# Antibody Fv substitutions against a Neorhizobium DUF6894 protein

A loop phenylalanine, contacted by both VH and VL, lay at the centre of the binding site on the DUF6894 domain-containing protein from Neorhizobium. All structures and effects on binding were computed rather than measured.

Target sequence: MKFFLHVDEQRGLIHDVEGIDFPSVEKAVLETFFGMRDIAADCLRSGEELTLKAIAIADETGFVFATITSHDVLQGLFPTFS

Starting Fv: VH: EVQLVESGGGLIQPGGSLRLSCVVSGFTVSDHTMSWIRQAPGKGLEWVSVIGTNGSTLYADSVKGRFTISRDSSQNTLYLQMNSLRAEDTAVYYCARDDQLIDAWGQGTLVTVSS VL: DIQMTQSPSPLSASVGDRVTITCQASQDILFFLNWYQQKPGKAPKLLIHDASNLQAGVPSRFSGSGSGTDFTFTISSLQPEDIATYYCQQRLNVPRTFGGGTKVEIK

Folding the sequences together gives this model.
């Protein structure tokens, strides 16, 4: 099944015009989550700012099945400061 | 003119089955994301199921395993197969075009599940 | 699941009054919030998409604002034809979730 991964970052929204095949929504969510985690890990290693805000997983019409945020990816990895 | 017309509702006993139909005109059913949304009498709106243009289907937890969304492009029709019906499934069921926004709704069909 | 909490419900107002309805999401939904109007015995109708954008043909007395978790829907001058129940709805994730509705009545 073809999904479109629209990337929301500091500079704006980057539309996925080609799409990516996954066997299910669940697989698309899982692969996207870990891909974002890898990006965040690379930022930590390099000391570069994480500019990625979210990735929306959509169909061809732009209907969003799920949105994965950088907050979701980092949740529980760091103490919450109150 | 965009039109969505639901049918197949009625009175059924708990454990029974119904199939709802939604005949669409003014667009091709398979070119759009389609949803079923229900409203229990005197209550609010509840999303039930969606079928994406890519064929992905998703369901509310309350109906998962009992309901099946499908479409037939040759008849330009959306379907909802409802099995193992329960009293809490009693509602008006709306067919909706749901590409990013629900910009077209049917008038609904009433399903009553009662002993 | 993203819970949508809508208030007030119900609401009574006079013709010409400014009516304000609020919607709060259980998590950040950015601008992905829609407002629907449902008149008795009718299907819902989309009025406002993505927090603040009016659908074509919707009177300018209707407006929306907000982002994140807190959203506001306003009728600047209530008209008799605005008697309806109003619903917010998030479009960030499946399951799509709606607020509980606000029934607007004329005094």
């Amino acid at each position: 099944m073809k999904f479109f991964l629209h990337v929301d970052e500091q500079r704006g929204l980057i539309h996925d015009v080609e799409g990516i095949d996954f066997p299910s929504v669940e697989k698309a969510v899982l692969e996207t989550f870990f891909g974002m985690r890898d990006i965040a890990a690379d930022c930590l290693r390099s000391g570069e700012e994480l500019t990625l805000k979210a990735i929306a997983i959509a169909d061809e019409t732009g209907f969003v099945f799920a949105t994965i945020t950088s907050h979701d990816v980092l949740q529980g990895l760091f103490p919450t400061f109150s | 003119e965009v039109q969505l017309v639901e049918s197949g509702g009625g009175l059924i006993q708990p454990g029974g089955s119904l199939r709802l139909s939604c005949v669409v005109s003014g667009f091709t059913v398979s070119d759009h994301t389609m949803s079923w949304i229900r409203q229990a009498p005197g209550k609010g709106l509840e999303w039930v199921s969606v079928i994406g243009t890519n064929g992905s289907t998703l369901y509310a937890d309350s109906v998962k395993g009992r309901f099946t969304i499908s479409r037939d492009s040759s008849q330009n029709t959306l379907y909802l197969q409802m099995n193992s019906l329960r009293a809490e499934d009693t509602a008006v069921y709306y067919c909706a075009r749901d590409d990013q926004l629900i910009d077209a709704w049917g008038q609904g069909t009433l399903v009553t599940v009662s002993s | 699941d993203i819970q949508m909490t809508q208030s007030p419900s119900p609401l009574s107002a006079s013709v010409g009054d400014r009516v304000t309805i609020t919607c709060q999401a259980s998590q950040d939904i950015l601008f992905f919030l829609n407002w629907y109007q449902q008149k008795p015995g009718k299907a819902p109708k989309l009025l406002i998409h993505d927090a603040s954008n009016l659908q074509a043909g919707v009177p300018s007395r209707f407006s929306g604002s907000g982002s994140g978790t807190d959203f506001t829907f306003t009728i600047s001058s209530l008209q008799p034809e605005d008697i309806a129940t109003y619903y917010c709805q998030q479009r960030l994730n499946v399951p799509r979730t709606f607020g509980g509705g606000t029934k607007v009545e004329i005094k």

Numbering ran sequentially along each chain. Around that phenylalanine, target Phe63, VH covered the loop beginning at Asp59, while VL paired with the following strand.

## The VH contacts around the target loop

The VH asparagine 54 to lysine substitution reduced predicted affinity relative to the starting design, the first incumbent. Asn54 had rested against target Met1 and hydrogen-bonded to the Lys2 backbone. The mutant could not be placed reliably, but a short amide probably suited this backbone better than a long cation.

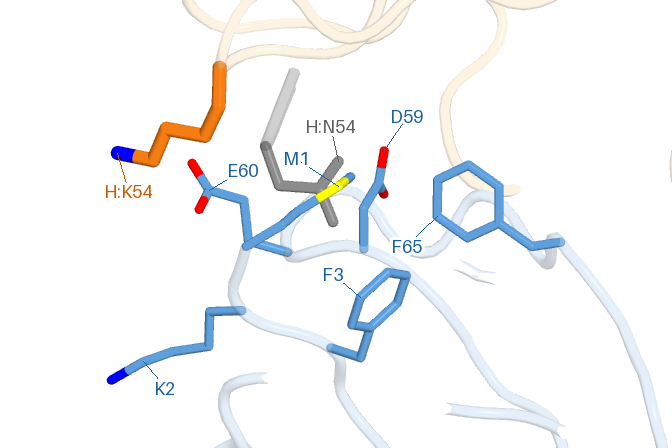
VH asparagine 54 (gray) to lysine (orange), with target residues including Met1, Lys2 and Asp59 in blue. Dashes in these pictures mark polar contacts in a single prediction; the discussion ignores those that don't recur across predictions.

Once VH threonine 33 was changed to tyrosine, the Fv was predicted to bind far more loosely. Thr33 had hydrogen-bonded to target Asp59 and Thr61 while touching Phe63. No dependable pose emerged; the ring was presumably too large for a site fitted by a small hydroxyl group.

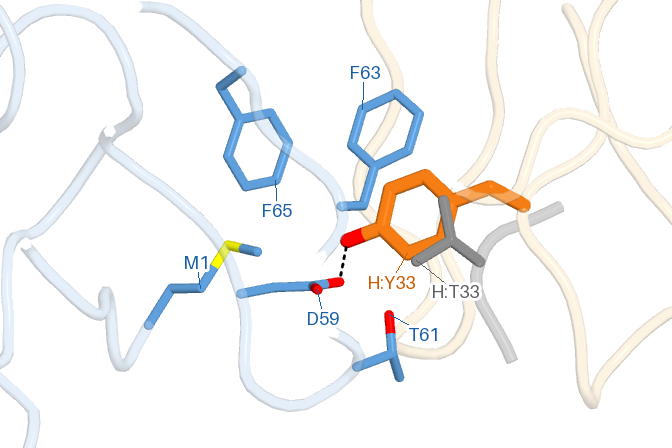
VH threonine 33 to tyrosine, near target Asp59, Thr61 and Phe63.

## VL beside target Val64 and Thr67

Once VL arginine 91 to leucine was introduced, the Fv became a much tighter predicted binder and the new incumbent. Both residues only grazed target Val64. However, VH Gln100 gained contact with target Phe63 and Val64 and a hydrogen bond to the Val64 backbone, while VH Asp99 lost its backbone bond to Phe63. The benefit may therefore have been indirect, arising through this particular CDR-H3.

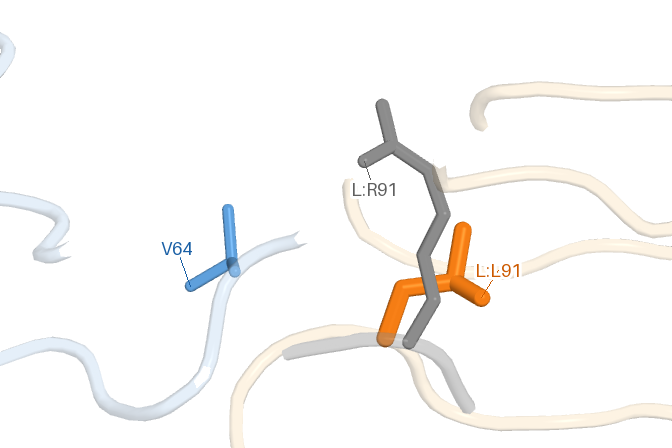
VL arginine 91 to leucine, near target Val64.

VL leucine 92 to tyrosine greatly weakened predicted binding. Tyrosine kept leucine's packing and backbone hydrogen bonds with target Thr67, added a bond to that residue's backbone and reached Thr69. These contacts did not explain the loss.

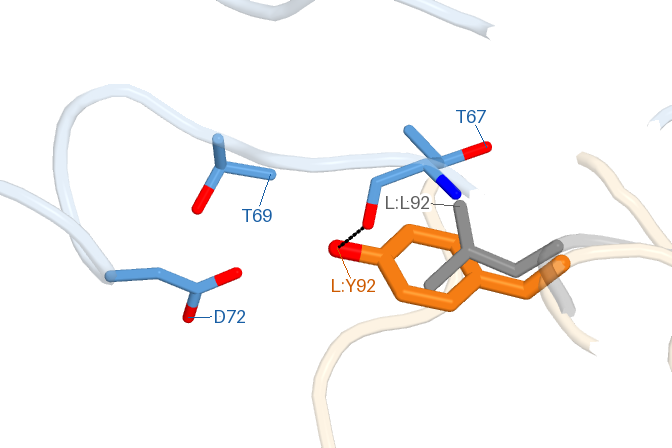
VL leucine 92 to tyrosine, near target Thr67, Thr69 and Asp72.

Bearing VL phenylalanine 32 to methionine, the Fv was predicted to bind more strongly and became the incumbent. The ring had only brushed target Thr67, whereas methionine settled against Val64, although VH Gln100 lost contact with target Gly62. A flexible nonpolar chain probably reached the valine more easily.

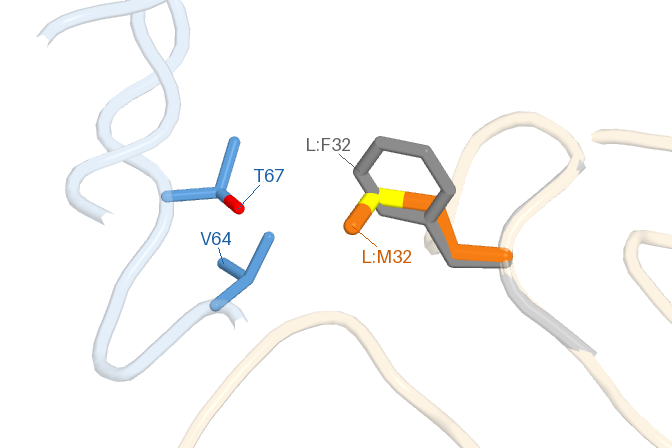
VL phenylalanine 32 to methionine, near target Val64 and Thr67.

As for VL leucine 92 to tyrosine on this new incumbent, predicted binding got worse. Tyrosine retained the target Thr67 contacts and added hydrogen bonds to its backbone and to Asp72, while VL Met32 also reached Thr67. Again, the added contacts did not account for the outcome.

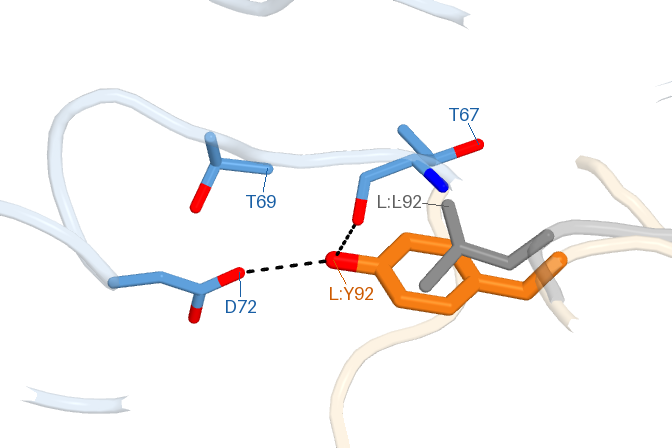
VL leucine 92 to tyrosine, with target Thr67, Thr69 and Asp72.

## CDR-H3 and the periphery of the site

The VH glutamine 100 to lysine substitution reduced predicted affinity. Glutamine had lain against target Phe63 and Val64 and bonded to the Val64 backbone; lysine met only Gly62. The amide's contacts apparently went uncompensated in this setting.

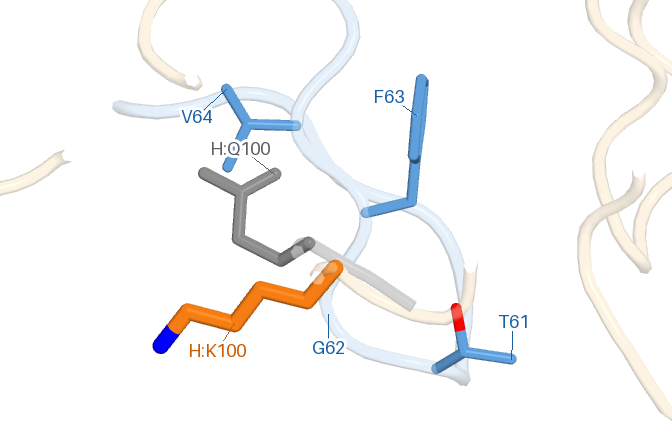
VH glutamine 100 to lysine, near target Gly62, Phe63 and Val64.

Once VH leucine 58 was changed to phenylalanine, the Fv was predicted to bind about as before, and leucine was retained. Both side chains covered target Val25 and Phe65, suggesting that this hydrophobic patch accepted either shape. A new hydrogen bond from VH Thr53 to the target Glu60 backbone brought no evident gain.

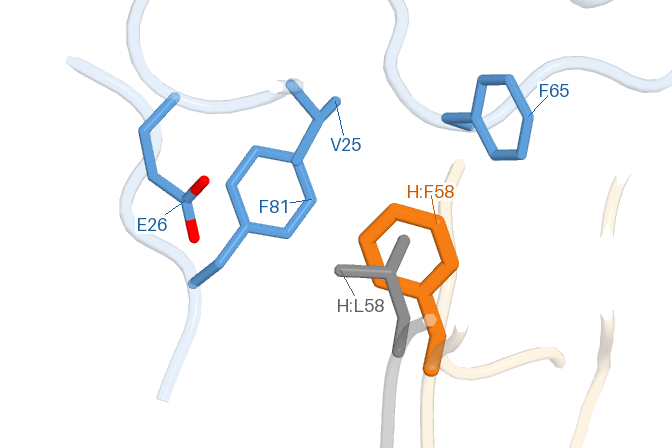
VH leucine 58 to phenylalanine, near target Val25 and Phe65.

Once VH aspartate 98 to glutamine was introduced, the Fv became a much weaker predicted binder. Either residue contacted target Phe63, but VH Gln100 lost its hold on target Phe63 and Val64, including the hydrogen bond. Asp98 may have helped to position that glutamine.

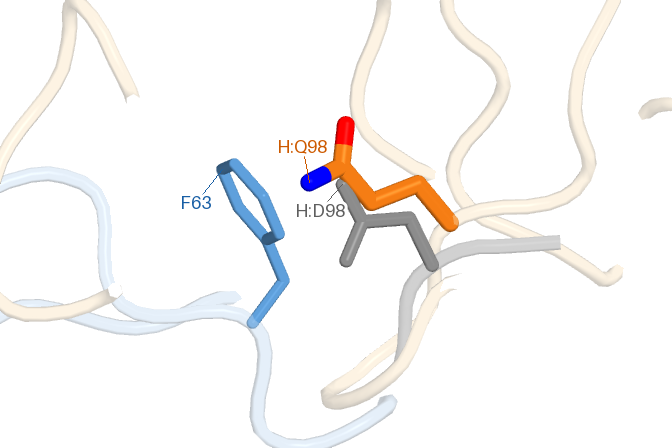
VH aspartate 98 to glutamine, near target Phe63.

Together, VH aspartate 98 to glutamate, VH glutamine 100 to aspartate, VL leucine 30 to methionine and VL arginine 96 to lysine weakened predicted binding. Glu98 and Lys96 preserved their predecessors' contacts, and Met30 firmed up a marginal contact with target Ala54. The shorter Asp100 merely skimmed target Thr61 to Phe63 and lost the Val64 hydrogen bond, a plausible cost that this mutant did not isolate.

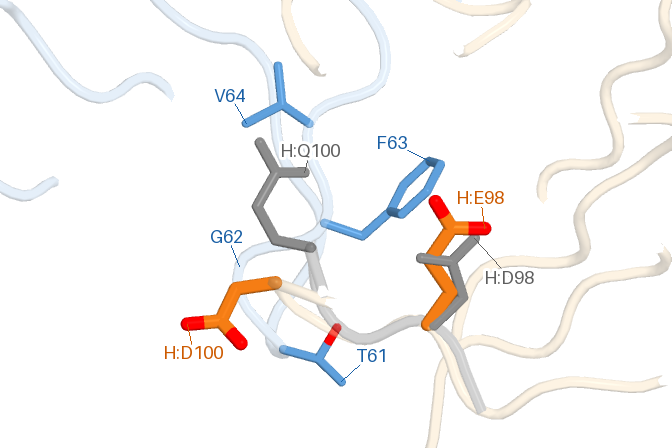
VH glutamine 100 to aspartate and aspartate 98 to glutamate, near target Thr61 to Val64.

Bearing VL phenylalanine 31 to histidine, the Fv bound with essentially unchanged predicted strength, and the incumbent stayed. Neither ring made lasting contact with the target, which probably explained the indifference.

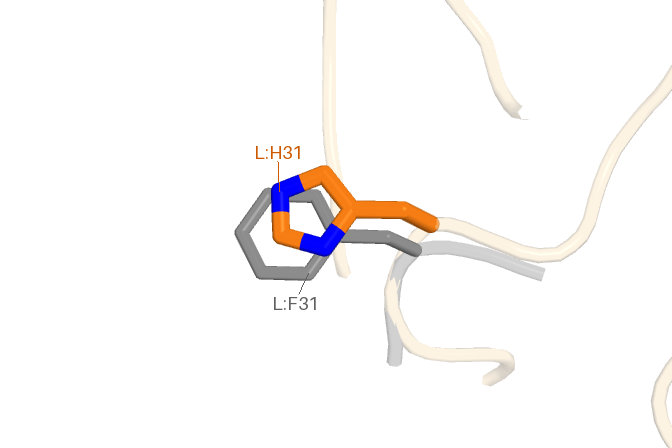
VL phenylalanine 31 to histidine, with no target residue near enough to draw.

As for VH aspartate 98 to tyrosine, predicted binding got much worse. Aspartate had sat against target Phe63, and the mutant found no reliable placement. A bulky ring may have crowded the space around that phenylalanine.

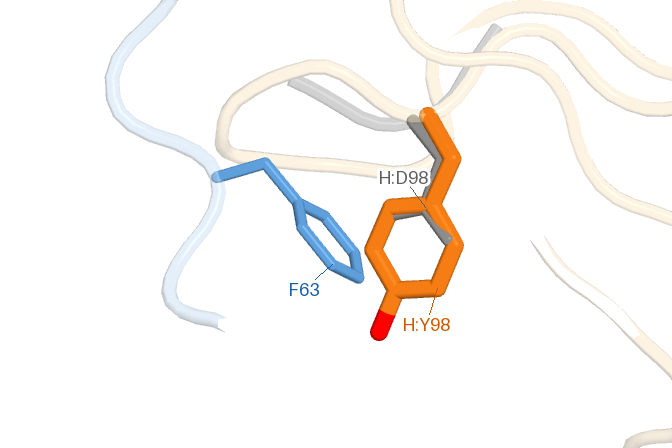
VH aspartate 98 to tyrosine, near target Phe63.

## CDR-L3 along the target strand

Combining VH valine 50 to phenylalanine with VL leucine 91 to tyrosine, asparagine 93 to methionine and arginine 96 to tyrosine sharply reduced predicted affinity. Val50 and Arg96 had flanked target Phe63, and Arg96 and Asn93 had bonded to the backbones of target Val64 and Thr67, respectively. The mutant's pose was uncertain; crowding and lost hydrogen bonds were both possible causes.

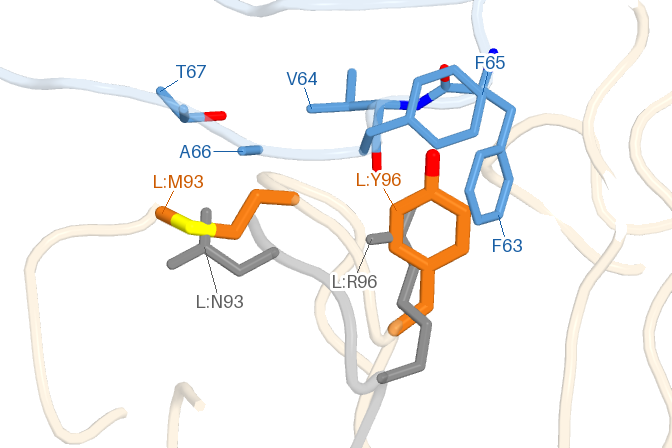
VL asparagine 93 to methionine and arginine 96 to tyrosine, overlaid on the earlier pose near target Phe63 to Thr67.

Once VL asparagine 93 alone was changed to methionine, the Fv was predicted to bind far more loosely. It could not be positioned with confidence. Methionine lacked an amide to bond to the target Thr67 backbone, suggesting that this polar contact mattered.

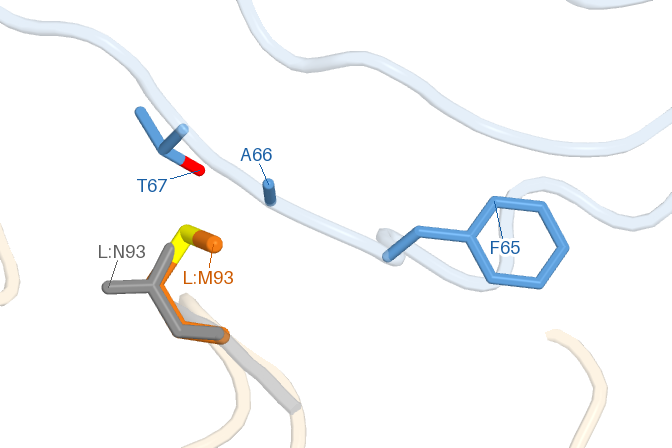
VL asparagine 93 to methionine, overlaid on the earlier pose near target Phe65, Ala66 and Thr67.

Once VL valine 94 to tryptophan was introduced, the Fv became a much weaker predicted binder. Valine had nestled against target Phe63 and Phe65, pairing backbone to backbone with the latter. No trustworthy pose resulted, and the indole was probably too large for such a close approach.

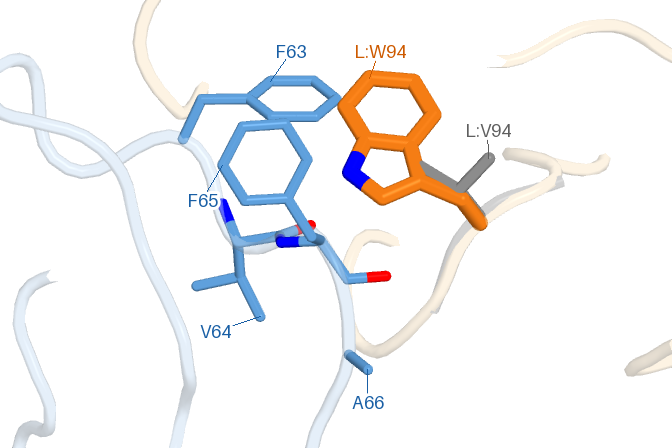
VL valine 94 to tryptophan, overlaid on the earlier pose near target Phe63 and Phe65.

## The junction of CDR-H3 and CDR-L3

VH aspartate 99 to methionine weakened predicted binding. Methionine still touched target Thr61 but lost aspartate's hydrogen bond to it, suggesting that this threonine preferred a polar neighbour.

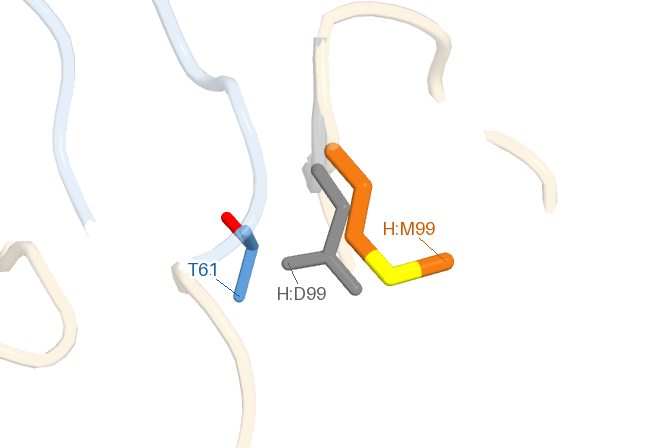
VH aspartate 99 to methionine, near target Thr61.

Bearing VH aspartate 98 to glutamine and glutamine 100 to lysine, with VL leucine 91 back to arginine and leucine 92 to tyrosine, the Fv was predicted to bind more strongly and became the incumbent. Gln98 kept contact with target Phe63, and Tyr92 with Thr67. Lys100 exchanged target Phe63 and Val64 for Gly62, while Arg91 only grazed Gly62 and Val64. Each residue had been disfavoured in an earlier single comparison, so their effects appeared interdependent. The contacts did not explain the gain.

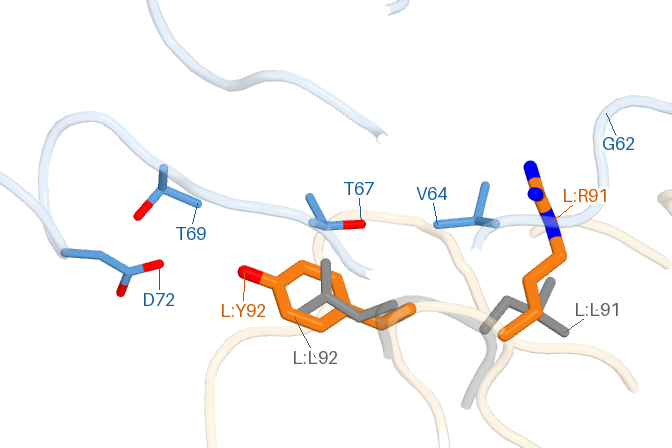
VL leucine 92 to tyrosine and leucine 91 to arginine, near target Gly62, Val64 and Thr67.

As for VL arginine 91 to lysine, predicted binding got much worse. Lysine kept the charge and a faint contact with target Val64, losing only a marginal one with Gly62. That small difference left the outcome unexplained, although charge alone was evidently insufficient.

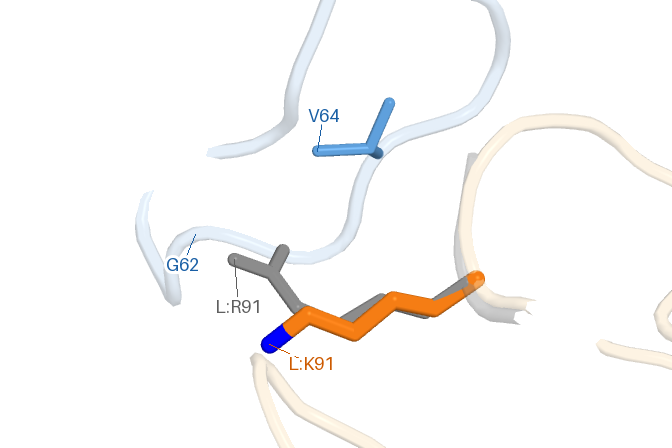
VL arginine 91 to lysine, near target Gly62 and Val64.

## The whole interface

The best design differed from the start by VH Gln98 and Lys100 and VL Met32 and Tyr92. Its predicted binding was far stronger, and its interface was modelled with confidence.

Final Fv: VH: EVQLVESGGGLIQPGGSLRLSCVVSGFTVSDHTMSWIRQAPGKGLEWVSVIGTNGSTLYADSVKGRFTISRDSSQNTLYLQMNSLRAEDTAVYYCARQDKLIDAWGQGTLVTVSS VL: DIQMTQSPSPLSASVGDRVTITCQASQDILFMLNWYQQKPGKAPKLLIHDASNLQAGVPSRFSGSGSGTDFTFTISSLQPEDIATYYCQQRYNVPRTFGGGTKVEIK

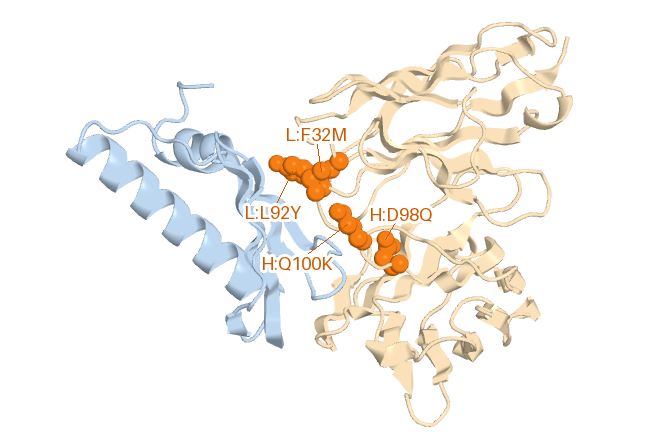
The final complex, with the target pale blue, the Fv pale orange and side chains differing from the start as orange spheres.

The predictions favoured a close fit around target Phe63, supplied by VH Thr33, Val50 and residue 98 with VL Val94 and Arg96. They favoured short polar side chains at VH Thr33, Asn54 and Asp99 and VL Asn93, and retained backbone pairing of VL 92 and 94 with the target strand. Hydrophobic patches suited methionine at VL 32, against target Val64, and leucine or phenylalanine at VH 58, against target Val25 and Phe65.

They disfavoured large aromatics at VH 33, VH 98 and VL 94, methionine at VH 99 and VL 93, and lysine at VH 54 and VL 91. VH 98 and 100 and VL 91 and 92 were best chosen as a set, with glutamine, lysine, arginine and tyrosine, respectively, the most favoured combination tried.